Researcher: A phenylalanine on one of the target's helices sits in the middle of this site. The target is an EthD family reductase from a Chloroflexota bacterium, possibly one domain of it, and the binder is a nanobody.

Target: MVKLIVLLRTGARPPQYEEGYNHFLMLLEKLPGIRKKAVNSVYSGPGGLMPYRTVIEVYFDDRAALEAALTSEAGVEAGNALFNFAGPDAITLFADVMEEAFDGPDAAAPLD

Starting nanobody: EVQLVESGGGLVQAGGSLRLSCVASGITISGRQLAWYRQPPGNERDWVATITEFMPFYADSVKGRFTVSRDNAKNTLYLQMNSLEPEDTATYYCWDNVNRIWGQGTLVTVSS

Modelled complex:
Amino acid sequence: MVKLIVLLRTGARPPQYEEGYNHFLMLLEKLPGIRKKAVNSVYSGPGGLMPYRTVIEVYFDDRAALEAALTSEAGVEAGNALFNFAGPDAITLFADVMEEAFDGPDAAAPLD
Amino acid sequence: EVQLVESGGGLVQAGGSLRLSCVASGITISGRQLAWYRQPPGNERDWVATITEFMPFYADSVKGRFTVSRDNAKNTLYLQMNSLEPEDTATYYCWDNVNRIWGQGTLVTVSS
């Protein structure tokens, strides 16, 4: 798995920001080959400092799928929207994903 | 020290063309997220174009008329501006998103 990471810096938000942000989130769902989208709203940081208020993660099967999505018509539209509303506050990162799932502790079975 | 130095601005008639250059030092521009912004007289900076590792993105107002590109051998980012309109009059800035560095700007004036 690989992912696109979008970091949105904390900063002044013009009146149109929320409309552009919501539109961008909708466009991400249309990316070909998308497997998962996670939107992280940061609520705490060291000493109350939160240089990034929002972190968006978008998952693909592999690097080829991510590149195909970004270069597609949907990807161009999403990227244009991102840089339009976020300006210099948007950073894009690309990461290989190593995921391990851990089962929770065994649930106690009812004694019946 | 990271520096971005723009050049190529000037006075041009409506319908004309200009090519802006942004020479980078202290960084290698290959694969880097770099952008052009512009500040019309008396207004805030507006996003123009961003080039990423995979492809460029453009504001609606310049799409089809402007082209962002890079020359890795010269460590230079370009903005080719065609079919210029008086509304394109602005100081144009190069932006390095990673280091959050602006260039000094280059003035473009489009007369009717």

Numbering each chain sequentially, how do they meet?

Modeller: The structures and effects on binding are all computed predictions, at best reasonable guesses, and none is measured. That phenylalanine, F83, is surrounded by the nanobody's Q33 in CDR1, framework W47, and T50, T52 and F57 in CDR2. Nanobody Y37 and W95 rest against the target loop carrying P88.

Researcher: Take the nanobody's F to T at position 57. The ring lies against target V76, G79, N80 and F83.

Modeller: Predicted binding is greatly reduced. Threonine reaches only G79. Glycine leaves an open patch on a helix, which a broad ring probably covers better.

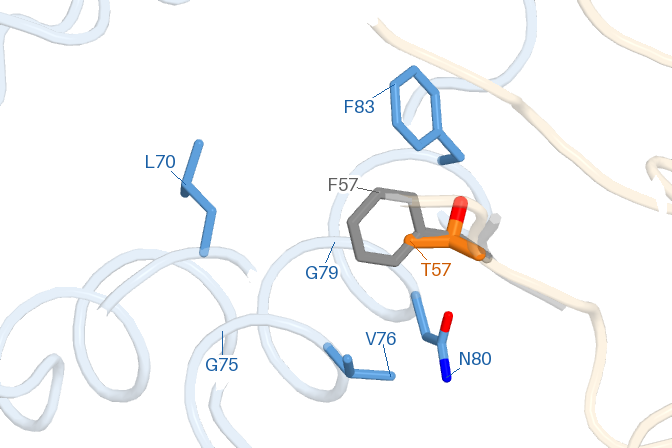
Binder F to T at position 57 near target V76, G79 and F83, with the old side chain gray, the new one orange and the target blue. The close-ups each come from a single predicted structure, whose polar contacts are dashed; the text goes by what most predictions agree on, which may be fewer bonds.

Researcher: What about M to F at position 55, where methionine touches target T71 and V76?

Modeller: This variant is expected to be a weaker binder. The ring meets target L66, E67, L70, T71 and F94, but binder F54 loses E67 and L70, and F57 loses V76. The adjacent rings may compete for space.

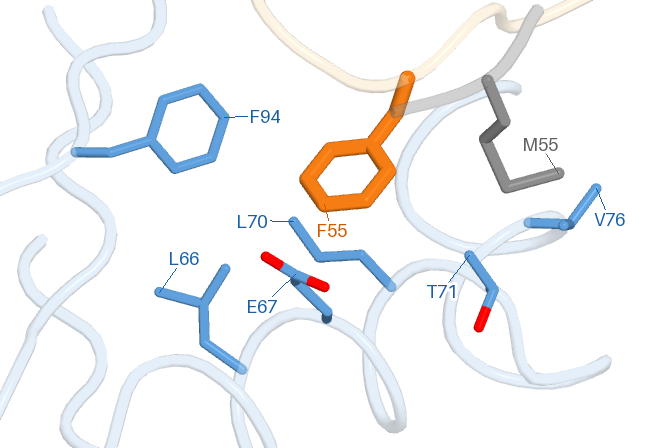
Binder M to F at position 55, with target E67, L70, T71 and F94.

Researcher: And T to N at position 50 with F to Y at position 54? T50 touches target F83, while F54 meets E67, L70 and F94.

Modeller: The pair is predicted to impair binding. Those contacts persist and tyrosine adds target L66, so the contacts explain little, and neither substitution can be singled out.

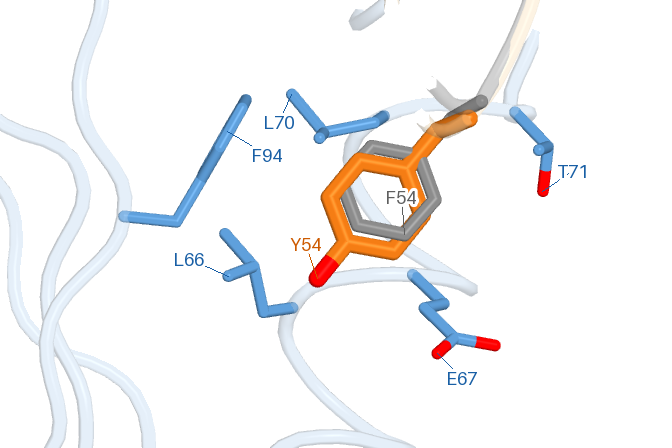
Binder F to Y at position 54, with target L66, E67, L70 and F94.

Researcher: How does T to V at position 52 fare? This threonine also leans on target F83.

Modeller: It is predicted to be advantageous and becomes the reference. Valine touches both F83 and F94 of the target, and a methyl in place of a hydroxyl probably suits those rings. The loop shifts too: binder E53 gains F94, and M55 takes over L70 and F94 from F54 while leaving V76.

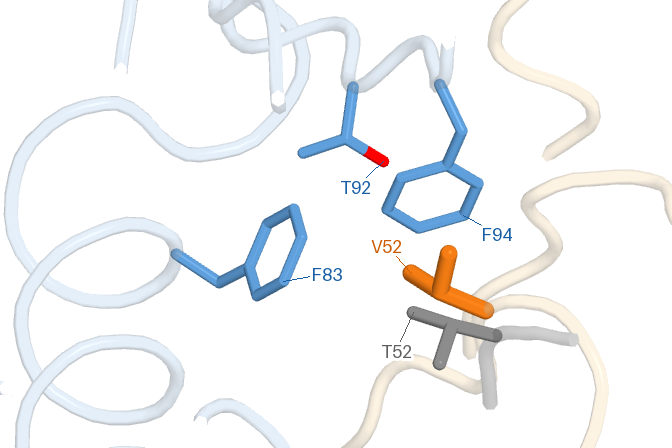
Binder T to V at position 52, with target F83, T92 and F94.

Researcher: Consider V to T at position 52 with N to T at position 97. Valine spans target F83 and F94, and N97 hydrogen bonds to the backbone of A90.

Modeller: That is expected to reduce affinity. Binder T52 loses F94, and T97 trades the hydrogen bond for contact with target I91. Undoing the valine could account for it, leaving the effect of T97 unclear.

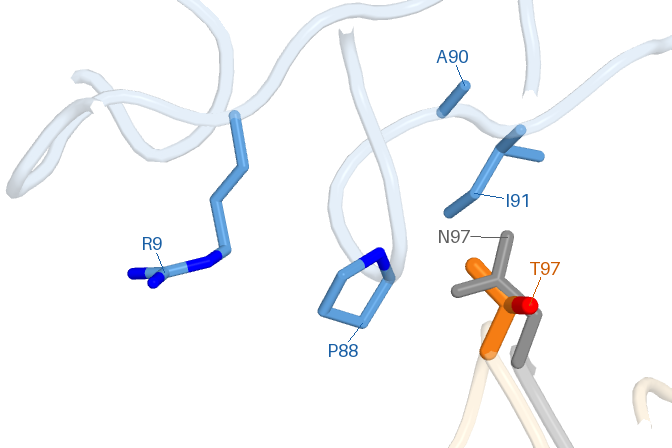
Binder N to T at position 97, with target P88, A90 and I91.

Researcher: What of F to R at position 57, the ring over target V76, G79, N80 and F83?

Modeller: It is predicted to be severely damaging. Arginine keeps those contacts and adds hydrogen bonds to the backbone of target L70 and G75. These probably fail to repay the cost of burying a flexible, charged group.

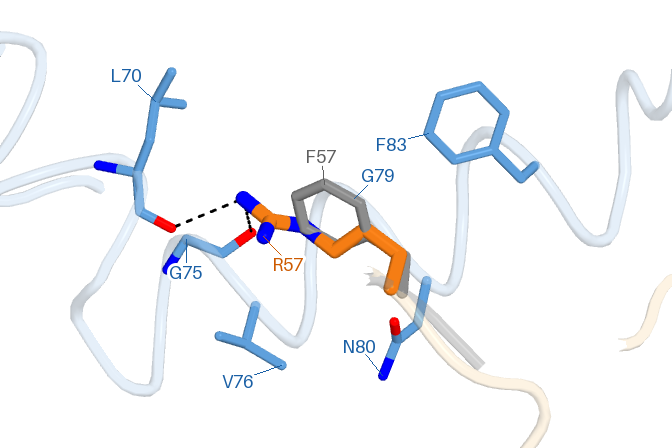
Binder F to R at position 57, with target L70, G75, G79 and F83.

Researcher: And F to A at position 54? In the reference, F54 touches target E67 and T71.

Modeller: Predicted binding is essentially unchanged, so the reference stays. Alanine makes no lasting contact, suggesting that the ring contributes little here.

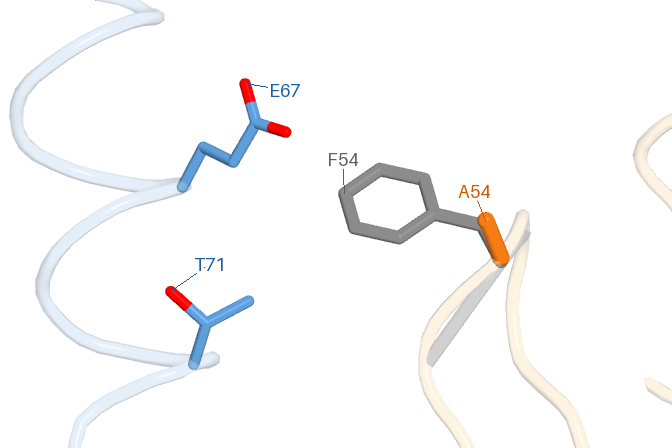
Binder F to A at position 54, with target E67 and T71.

Researcher: What does T to L at position 50 do, beside target F83?

Modeller: It is expected to reduce affinity sharply. Leucine still touches F83, but binder W47 loses target N80, and binder R100 loses its salt bridge to D89. The extra bulk may push the surfaces out of alignment.

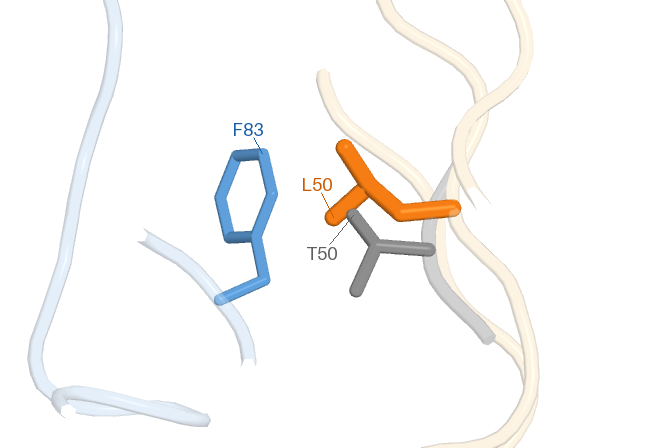
Binder T to L at position 50, with target F83.

Researcher: Take M to F at position 55 with V52 present. Methionine now touches target L70, T71 and F94.

Modeller: Here predicted binding is improved, and this variant becomes the reference. The ring keeps those partners and adds E67. Only position 52 differs from the earlier attempt, so valine presumably arranges the loop to accommodate the ring.

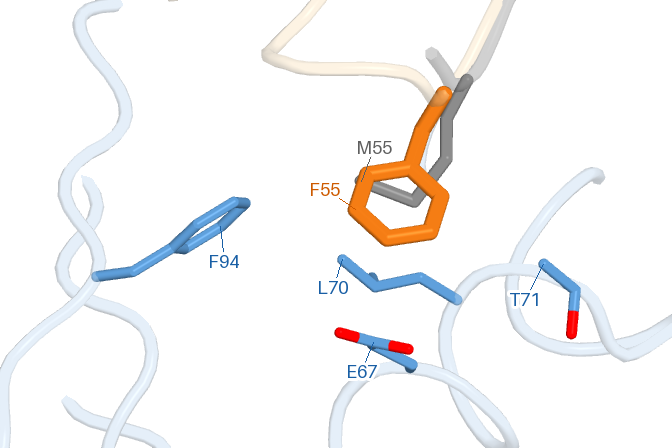
Binder M to F at position 55, with target E67, L70, T71 and F94.

Researcher: Then F to H at position 55, replacing the ring against target E67, L70, T71 and F94?

Modeller: It is predicted to be tolerated, without displacing the reference. Histidine retains L70 and hydrogen bonds to E67, which may offset the lost packing.

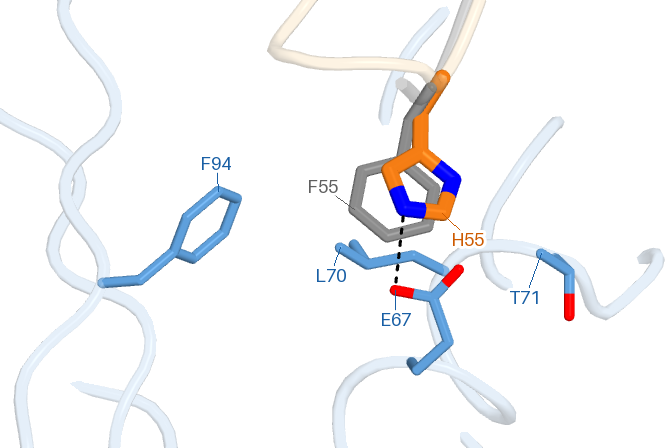
Binder F to H at position 55, with target E67, L70, T71 and F94.

Researcher: What about F to Q at position 57 with Y to Q at position 58? F57 covers target V76, G79 and F83, and the backbone of Y58 hydrogen bonds to N80.

Modeller: This is expected to be a much weaker binder. The backbone bond survives, but Q57 loses V76, and binder F55 loses target E67, T71 and F94. Removing F57 is the likelier cause, although the substitutions are not separated.

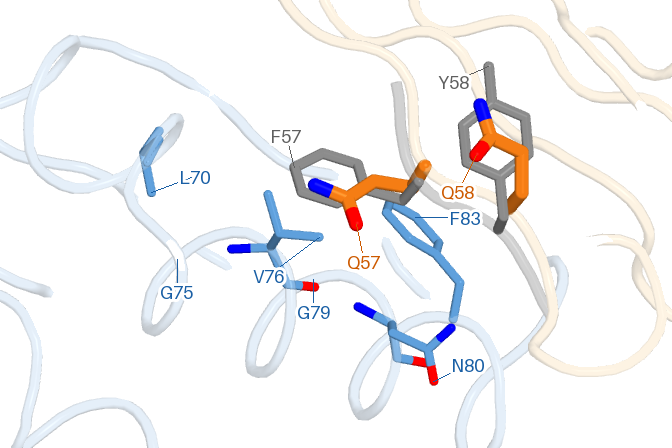
Binder F to Q at position 57 and Y to Q at position 58, with target V76, G79, N80 and F83.

Researcher: And V to S at position 52 with W to L at position 95? Valine contacts target F83 and F94, and tryptophan contacts P88.

Modeller: Together they are predicted to impair binding greatly. Leucine still meets P88, whereas serine has no stable partner. Lost nonpolar packing at 52 is plausible, but this pair alone cannot establish it.

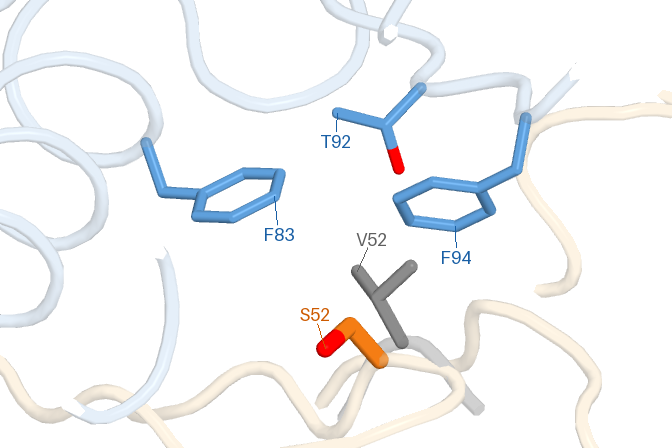
Binder V to S at position 52, with target F83, T92 and F94.

Researcher: How about F to E at position 57, over target V76, G79 and F83?

Modeller: Predicted binding is sharply reduced. Glutamate keeps those contacts and hydrogen bonds to the backbone of target N80, while binder F55 loses E67 and F94. This largely nonpolar patch seems to suit neither charge.

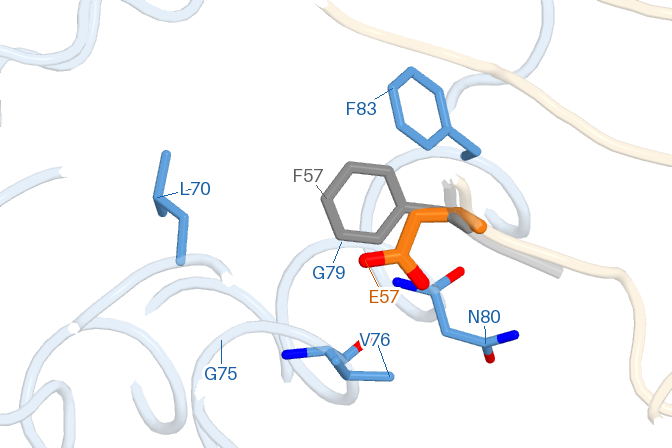
Binder F to E at position 57, with target V76, G79, N80 and F83.

Researcher: And F to I at position 57, against the same target residues?

Modeller: That is predicted to be highly damaging. Isoleucine touches G79, N80 and F83 but misses V76. Hydrophobicity alone appears insufficient without the ring's flat shape and reach.

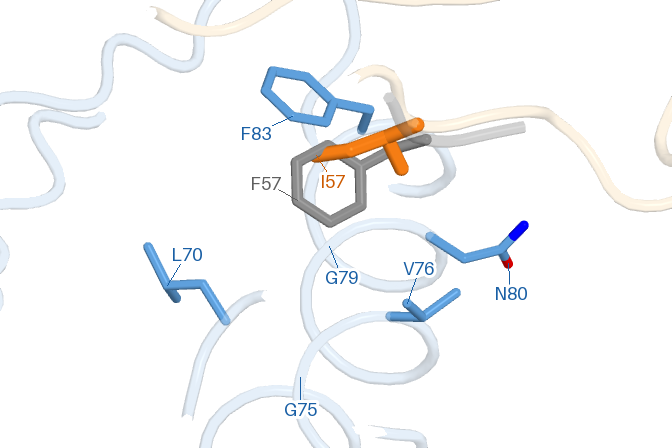
Binder F to I at position 57, with target V76, G79, N80 and F83.

Researcher: Consider F to K at position 54 with N to A at position 97. F54 now has no consistent contact, and N97 bonds to the backbone of target A90.

Modeller: The pair is expected to enhance affinity and becomes the reference. Lysine forms a salt bridge with target E67, while alanine gives up the hydrogen bond and only grazes I91. Charge pairing is a plausible reason, but neither substitution is isolated.

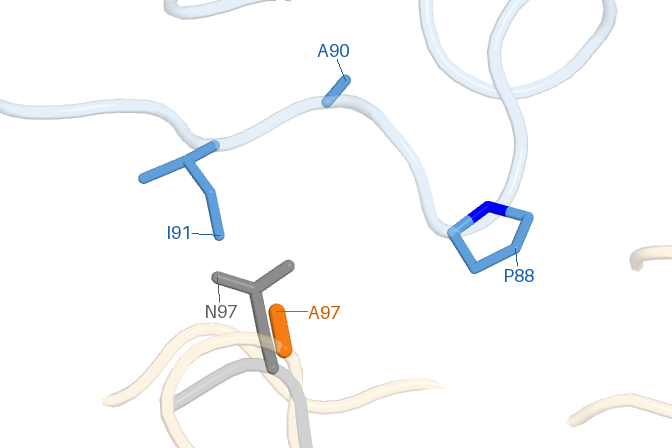
Binder N to A at position 97, with target P88, A90 and I91.

Researcher: What happens with W to L at position 95 alone, against target P88?

Modeller: It is predicted to be tolerated, and the reference stands. Leucine keeps P88. The backbones of binder A97 and V98 gain hydrogen bonds to target R9, while binder R100 loses its bond to P88. This points toward serine in the earlier pair, though the background differs.

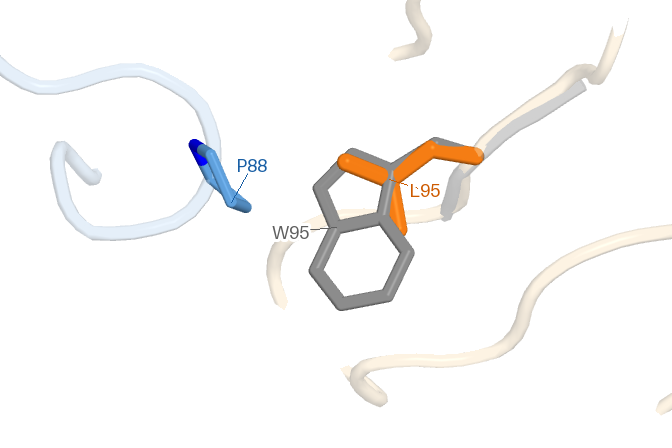
Binder W to L at position 95, with target P88.

Researcher: And E to D at position 53, where glutamate lies against target F94?

Modeller: Predicted binding is about the same, so glutamate stays. The shorter aspartate only brushes F94, suggesting that this contact matters little.

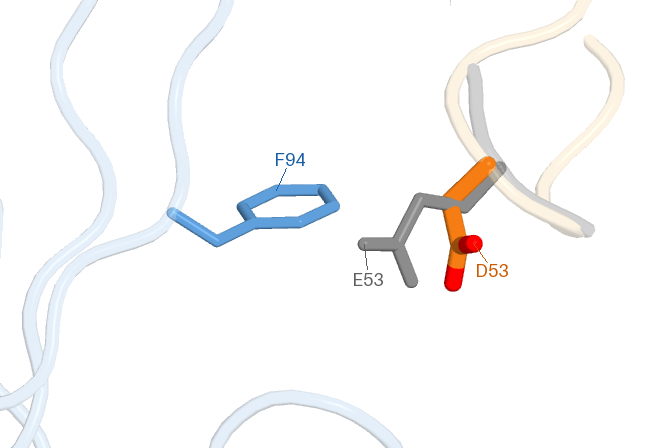
Binder E to D at position 53, with target F94.

Researcher: What about A to F at position 97? Alanine hardly reaches target I91.

Modeller: It is predicted to be neutral and is not carried forward. The ring meets target F83, P88 and I91, and the contacts do not explain why that brings no gain.

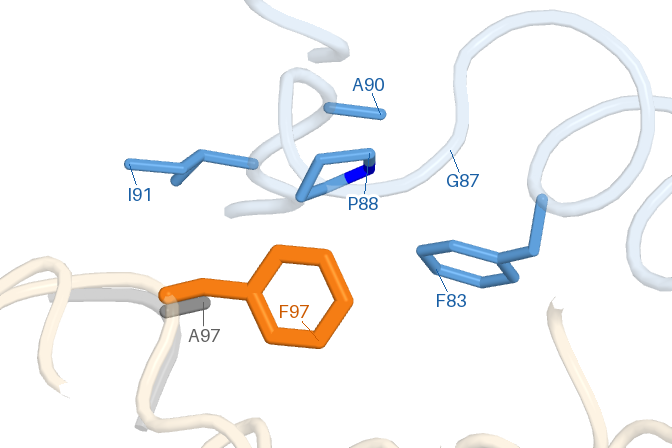
Binder A to F at position 97, with target F83, P88 and I91.

Researcher: Which design comes out best overall?

Modeller: The one combining T to V at position 52, F to K at position 54, M to F at position 55 and N to A at position 97. It is expected to be a much stronger binder than the start, and its interface is modelled with confidence.

Final nanobody: EVQLVESGGGLVQAGGSLRLSCVASGITISGRQLAWYRQPPGNERDWVATIVEKFPFYADSVKGRFTVSRDNAKNTLYLQMNSLEPEDTATYYCWDAVNRIWGQGTLVTVSS

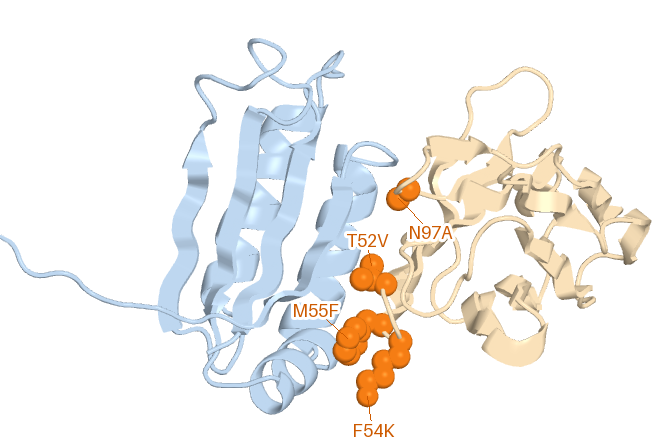
The whole final complex, with the target pale blue, the binder pale orange and side chains that differ from the start as orange spheres.

Researcher: So what does this target want from a binder?

Modeller: The predictions favor close nonpolar packing around its F83. On the binder, that means phenylalanine at 57 across the target's G79 patch, a compact threonine at 50, and valine at 52 between target F83 and F94. With that valine present, phenylalanine or histidine suits 55. Lysine at 54, facing target E67, is favored together with alanine at 97.

Binder Q33 hydrogen bonds to target A90 and T92, and Y37 and W47 add packing, though none is varied here. Positions 53, 95 and 97 allow some latitude. The predictions argue against bulk at 50, polar side chains at 52, and small, branched or charged replacements for the ring at 57, even when they add hydrogen bonds.